# A minibinder for 5-formyltetrahydrofolate cyclo-ligase

The target was 5-formyltetrahydrofolate cyclo-ligase from Bacillota.

Target sequence: MNKIEARKYAKAQISKMSSAQKEWASGAIADALSGLFEFAHAPKVFVYLGTDAEPNTEEIVGLALMLEKVVCVPRVCGEDMKAIAISPFTNFKTNKWGILEPVGSHSVDDPTIALVPMVAFDGLKRAGHGKGYYDRYLASHDCFVIGLAFDCQQVEGLETDSFDVPLDVLVTEKRIIDASGERANPYGADMP

Starting binder sequence: MTLRERYFRRLLDAESIEEFLEVFREYAERLAESGEMSREEVIELFIVFFDVFLKRLRRRLRRR

The two are predicted to dock like this:
Amino acid sequence: MNKIEARKYAKAQISKMSSAQKEWASGAIADALSGLFEFAHAPKVFVYLGTDAEPNTEEIVGLALMLEKVVCVPRVCGEDMKAIAISPFTNFKTNKWGILEPVGSHSVDDPTIALVPMVAFDGLKRAGHGKGYYDRYLASHDCFVIGLAFDCQQVEGLETDSFDVPLDVLVTEKRIIDASGERANPYGADMP
Amino acid sequence: MTLRERYFRRLLDAESIEEFLEVFREYAERLAESGEMSREEVIELFIVFFDVFLKRLRRRLRRR
Repeated sequence: MNKIEARKYAKAQISKMSSAQKEWASGAIADALSGLFEFAHAPKVFVYLGTDAEPNTEEIVGLALMLEKVVCVPRVCGEDMKAIAISPFTNFKTNKWGILEPVGSHSVDDPTIALVPMVAFDGLKRAGHGKGYYDRYLASHDCFVIGLAFDCQQVEGLETDSFDVPLDVLVTEKRIIDASGERANPYGADMP
Repeated sequence: MTLRERYFRRLLDAESIEEFLEVFREYAERLAESGEMSREEVIELFIVFFDVFLKRLRRRLRRR
């Protein structure tokens, strides 16, 4: 399956999820992430601010701040993306694409982990929106890459190319996938 | 583990709204004594932490 077909399929699956299902799934992902060794021990976390088509990260950001991690979020600067530090007191503004960005300017150069979104996944392979922002960022930063996705975003036989950066771990509301295989997300049972 | 880290863990692990509010009240008194945060900053901290706590509490109650 090429990336165009994969994105089309995955977007159709996401559109079938209700707001309640997305909220529940995002909570299960947050709970699983809180117990993941690489998140729990990371002093610096780069985390996306999610759209309605992505797992919501608001709780994860709050949790990371409560754990006194350095939390940074993306700001788009031309064709590049920077990781901008935030605190509970940070003001945000909406950019020209309708995405929240922090007002402050303190860049974090070396996050320990990156929590990244996607449109589709197949194991540890991912397809983004096609702009390459995360692939370019991850190519120049040595961080542990955790993908967050709804389980329905899975496709089979996803074709990727040489500049696509794979995930180290994928977390959905149903599963946690890494190089050794997959296991159930213990918080994903009994989805309403 | 610092005093601040102990408060944050107690807030995260609170099992009721009453427990959370009591722990936060205690922490807010310490912050007032130290003077290192403004009243407005303490309020913003509360808003962020309470939101996380409520989301986690609601899921726990739905599970049993």

All structures and binding effects described here were computed, and none should be taken as a laboratory result.

## The acidic residues D31, E59 and E68 of the target

Round 1 combined the binder mutations R4H and R56H, and predicted affinity fell sharply. R4, in helix 1, had formed a salt bridge with target E68, and R56, in helix 3, another with target D31. Histidine is shorter and mostly uncharged at neutral pH, so it probably replaced neither well, although the variant had no reliable pose in which to check.

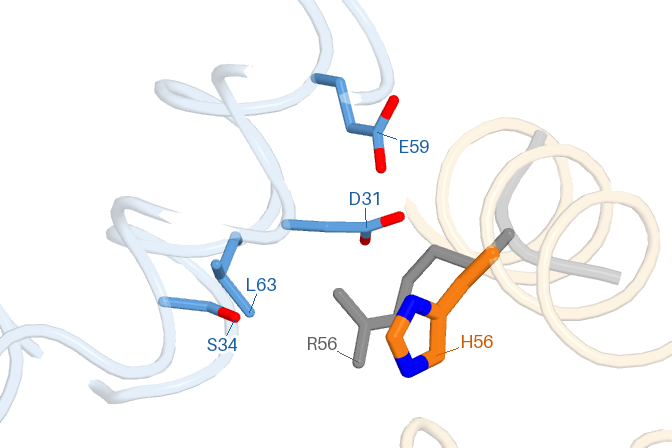
R56H near target D31, S34, E59 and L63, with the old side chain in gray, the new one in orange and target residues in blue. In every panel, a dashed line is a polar contact in that particular model; a bond that most other predictions lack is treated as absent in the text.

With E41L and R56M, round 2 was far inferior to the starting design by the score. E41, in helix 3, had rested against target F89, while methionine at 56 removed the charge facing target D31. No dependable pose emerged, and the loss could not be assigned to either mutation.

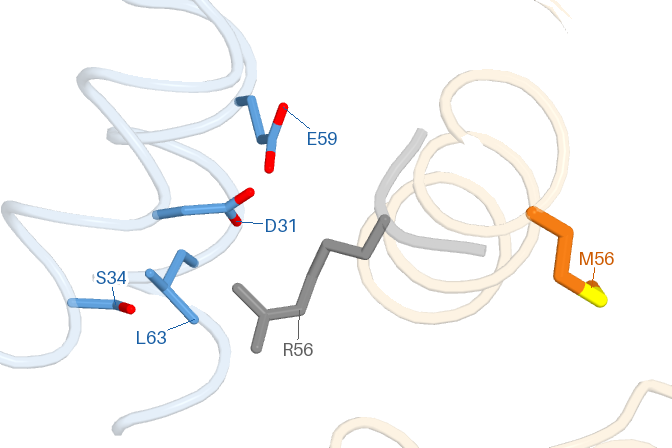
R56M overlaid on the earlier pose, near target D31, S34, E59 and L63.

Round 3 tried R4L and R59Q, and predicted affinity again dropped steeply. R59, in helix 3, had lain against target G27 and formed salt bridges with target D31 and E59. The new pose was uncertain, but neutral side chains could preserve neither those pairings nor the one between R4 and target E68.

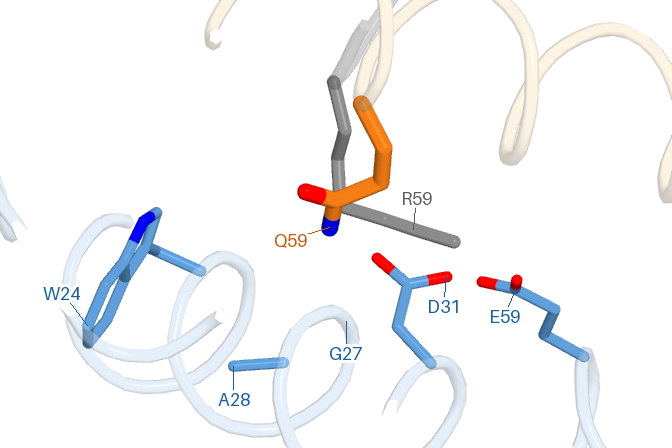
R59Q overlaid on the earlier pose, near target G27, D31 and E59.

In round 4, R4K and V48L raised predicted affinity, and the variant became the current lead. Lysine kept the salt bridge with target E68. In helix 3, V48 had touched target P88, and the longer leucine also reached target G62. Glycine has no side chain and leaves room for a neighbor, so fuller packing was a plausible source of the pair's gain.

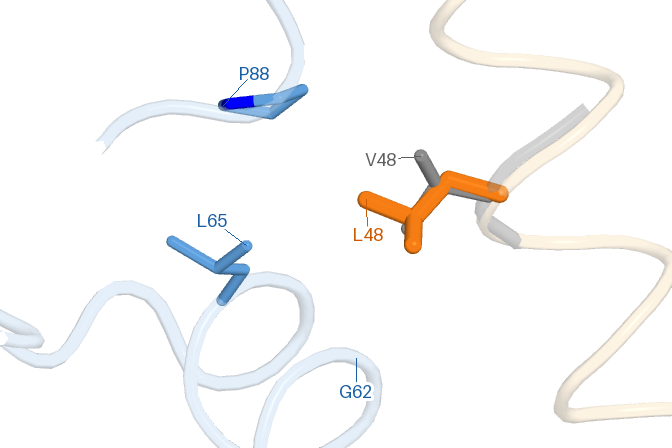
V48L beside target G62, L65 and P88.

E5R and R59N, in round 5, brought a large fall in predicted affinity. The helix 1 mutation removed a negative charge near target E68, but the new arginine only grazed that residue. N59 still lay against target G27 and hydrogen-bonded to D31, yet the salt bridges to target D31 and E59 were gone. Their loss probably outweighed both that hydrogen bond and a new contact between binder R62 and target W24.

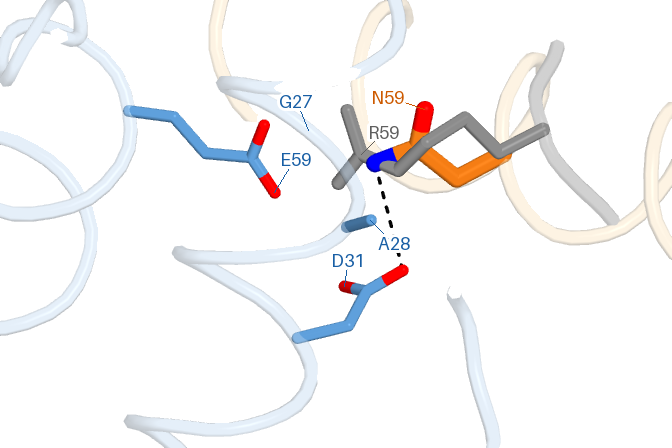
R59N beside target G27, D31 and E59.

## The target surface around M66, P88 and F89

Round 6 paired F49L with R63F and was much inferior to the current lead by the score. Both positions lay in helix 3, where F49 had packed against target M66, and R63 had touched target Y187 while pairing with D31. The variant gave up an aromatic face and a salt bridge together, and without a trustworthy pose their effects could not be separated.

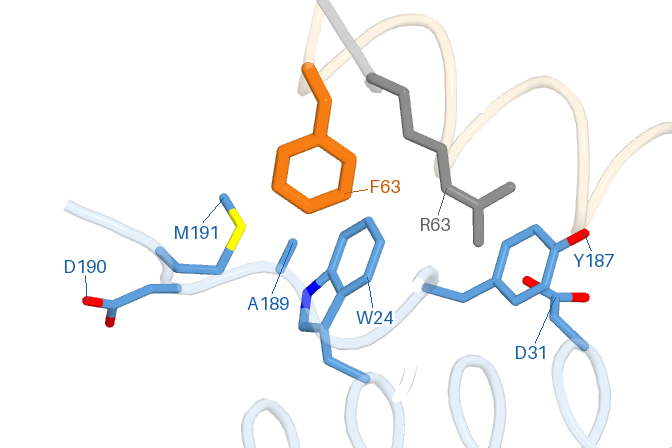
R63F near target W24, D31 and Y187.

Predicted affinity also fell heavily with L48R and F49I in round 7, which yielded no reliable pose. Arginine introduced a charge where leucine had met target G62 and P88, and isoleucine replaced the ring against target M66. Either could have disturbed this largely nonpolar patch.

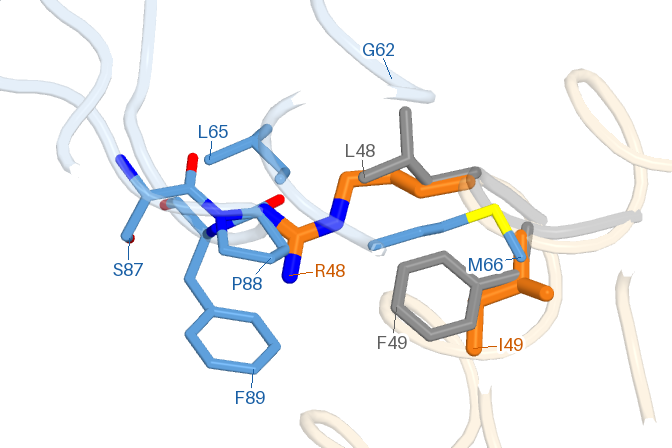
L48R and F49I overlaid on the earlier pose, near target G62, L65, M66 and P88.

Round 8 introduced F8I and E44K, and predicted affinity rose, so both were carried forward. In helix 1, I8 contacted target M66 and E68 as phenylalanine had, although binder L12 lost its contact with target L67. In helix 3, E44 had only brushed target P88 and F89, whereas K44 settled against F89. Lysine's long hydrocarbon stem can suit an aromatic ring, and replacing a negative charge with a positive one may have helped near an acidic surface, but neither mutation was tested alone.

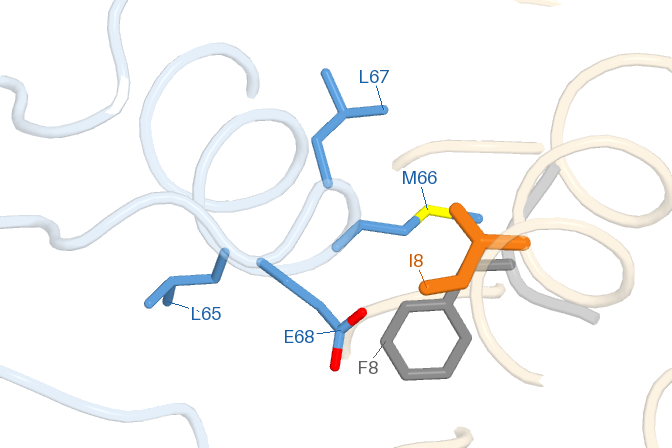
F8I beside target L65, M66, L67 and E68.

The round 9 variant, L11M with F49Y, was superior by the score and became the current lead. Position 11, in helix 1, made only glancing contact with target M66 before and after. Tyrosine kept an aromatic ring against that methionine, a common pairing in proteins. The contacts were essentially unchanged and did not explain the gain.

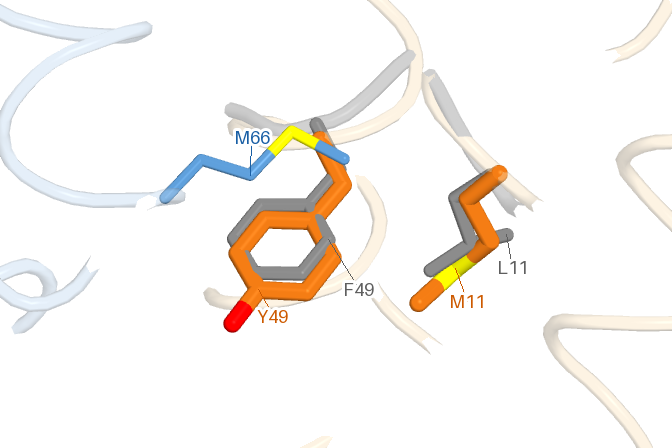
F49Y and L11M beside target M66.

## Along the target helix from E58 to M66

L3E and R56Q left predicted affinity about level in round 10 and were not kept. Position 3, in helix 1, had no lasting contact with the target as either residue. In the current lead, R56 no longer formed its original salt bridge and merely skimmed target D31, S34, E59 and L63. Glutamine made similarly light contact, suggesting that the charge was dispensable at this stage.

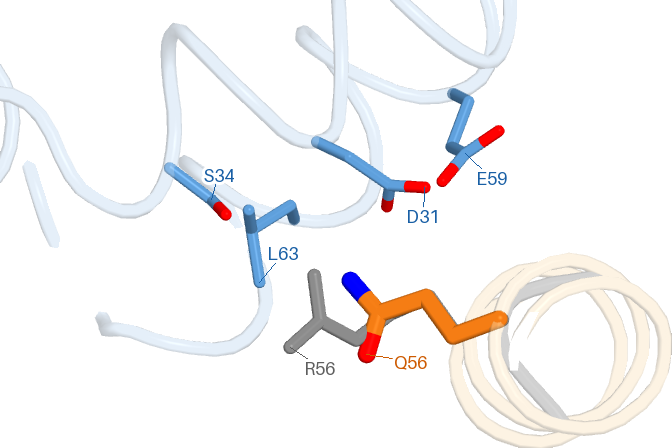
R56Q near target D31, S34, E59 and L63.

In round 11, Y49Q and V52I lowered predicted affinity greatly. Q49 still touched target M66, but without a ring. V52, in helix 3, had sat against target G62, L63 and M66, and isoleucine exchanged the L63 contact for one with target E59. Binder L45 also lost target P88, and binder L48 lost target L65, suggesting that the pair had unsettled the packing along the helix.

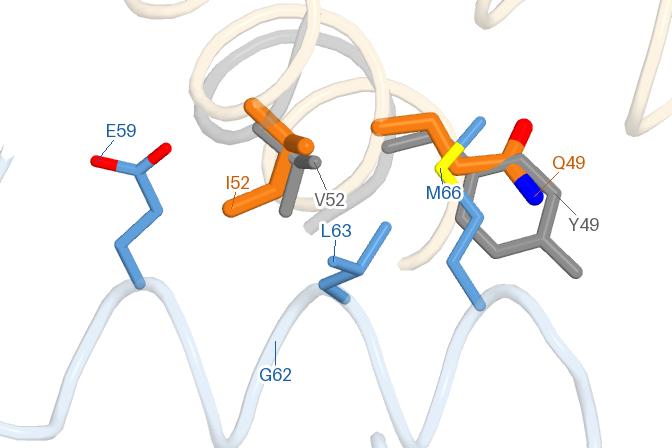
V52I and Y49Q beside target E59, G62, L63 and M66.

Round 12 combined V23I with R56Q and was comparable to the current lead by the score, so the lead stayed. Position 23, in helix 2, made no sustained target contact before or after. Q56 again only skimmed target D31, E59 and L63, supporting the view that glutamine was tolerated there.

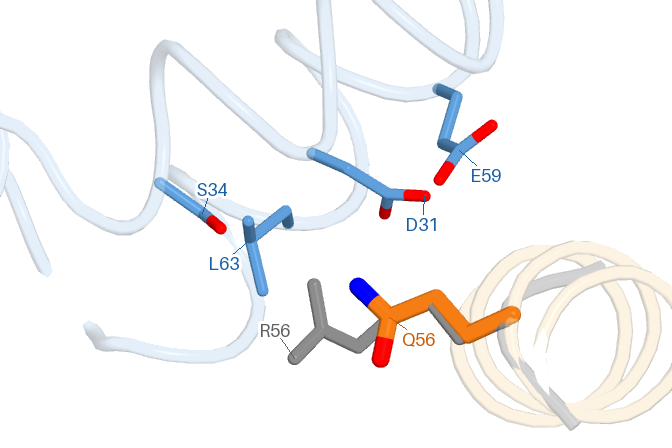
R56Q, from the variant with V23I, near target D31, S34, E59 and L63.

## The edges of the interface

Predicted affinity fell with K4F and E41L in round 13. Phenylalanine lost the salt bridge to target E68 and found no stable contact in its place. L41 lay against target F89 just as glutamate had, while binder L45 and L48 both lost target P88. The missing charge pair was a likely contributor, though the mutation at 41 may have shared the cost.

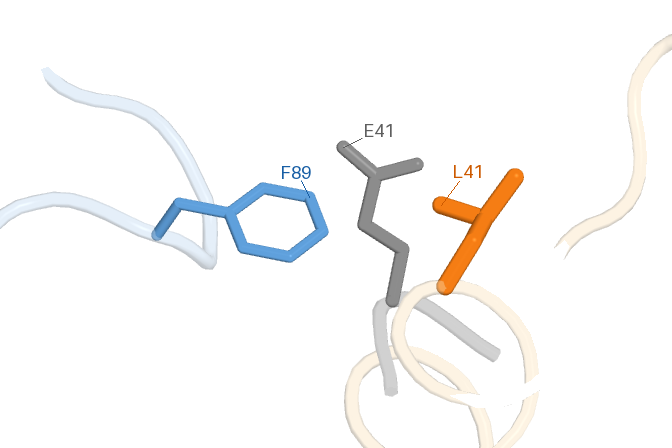
E41L beside target F89.

E41M and K55F made the round 14 variant inferior by the score. M41 kept the contact with target F89, and F55, in helix 3, lay against target E59 as lysine had. The contacts offered no clear explanation, but a nonpolar ring may have suited the neighborhood of target E58 and E59 less well than a positive charge.

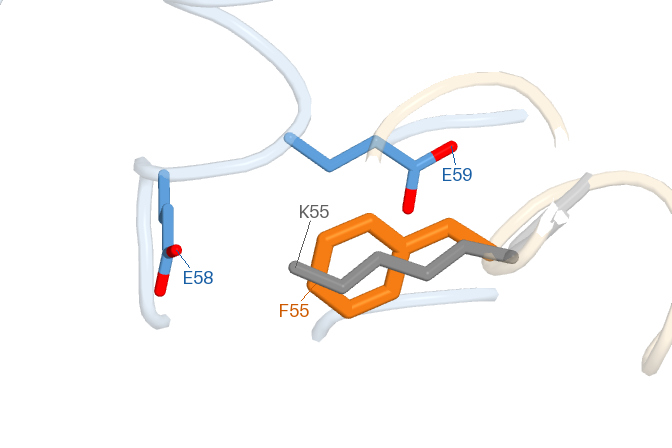
K55F beside target E58 and E59.

Round 15 tested L48F and R59Y, and predicted affinity fell a long way. Y59 touched only target G27, giving up the salt bridges to D31 and E59. The bulkier F48 kept target L65 and P88 but moved from G62 to M66. Binder E41, L45 and V52 lost target F89, P88 and L63, respectively, and binder E5 came close to the like-charged target E68. Although R56 gained contact with target L63, the pattern suggested a shifted, poorer fit.

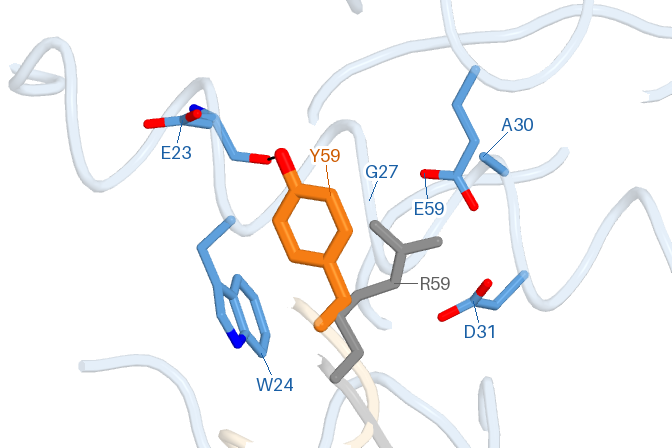
R59Y near target W24, G27, D31 and E59.

With M11I and R56T, round 16 was far inferior by the score. I11 packed more closely on target M66 than methionine had, but binder I8 lost target E68, and T56 made no persistent target contact. Since glutamine had been tolerated at 56, lost charge alone was an unlikely cause. Both new residues branch close to the backbone, which may have strained their helices, although the contacts did not account for so large a fall.

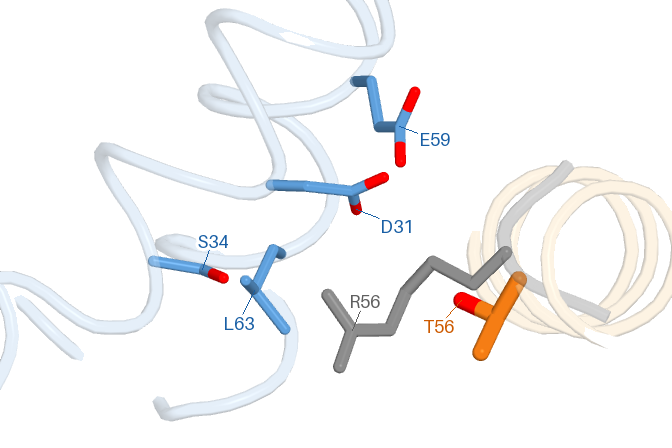
R56T near target D31, S34, E59 and L63.

## The interface as a whole

The best design was the one from round 9, carrying R4K, F8I, L11M, E44K, V48L and F49Y. It was far superior to the starting design by the score, and its interface was predicted with confidence.

Final binder sequence: MTLKERYIRRMLDAESIEEFLEVFREYAERLAESGEMSREEVIKLFILYFDVFLKRLRRRLRRR

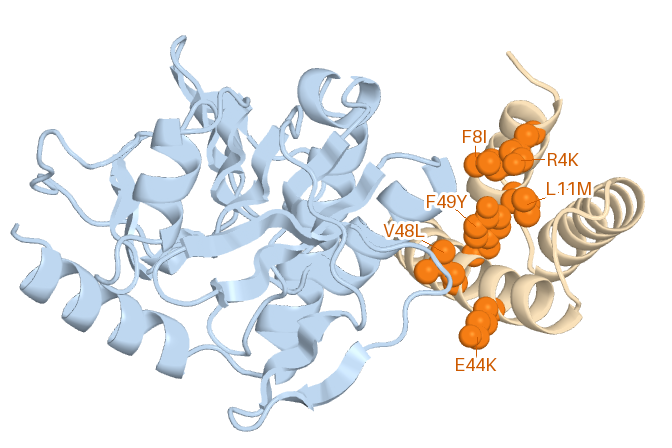
The final complex, with the target in pale blue, the binder in pale orange and the side chains that differ from the start as orange spheres.

The predictions favored a closely fitted nonpolar center. Binder I8, L12, Y49 and V52 surrounded target M66, L48 covered target G62, L65 and P88, and L45 also met P88. The preferred side chains were leucine at 48, an aromatic ring at 49 and a small valine at 52. Binder M37, E41 and K44 lay against target F89, where variants with a nonpolar residue at 41 showed no advantage.

Around this center, the predictions favored positive charges facing the target's acids: K4 at E68, R59 at D31 and E59, R63 at D31, and K55 near E59. Position 56 accepted arginine or glutamine in the final background. Designs fared worse when they removed the charge at 4, 55, 59 or 63, lost the ring at 49, or placed arginine or phenylalanine at 48. Because mutations always came in pairs, these preferences were inferences, best supported at 4, 49 and 59, where several different replacements pointed the same way.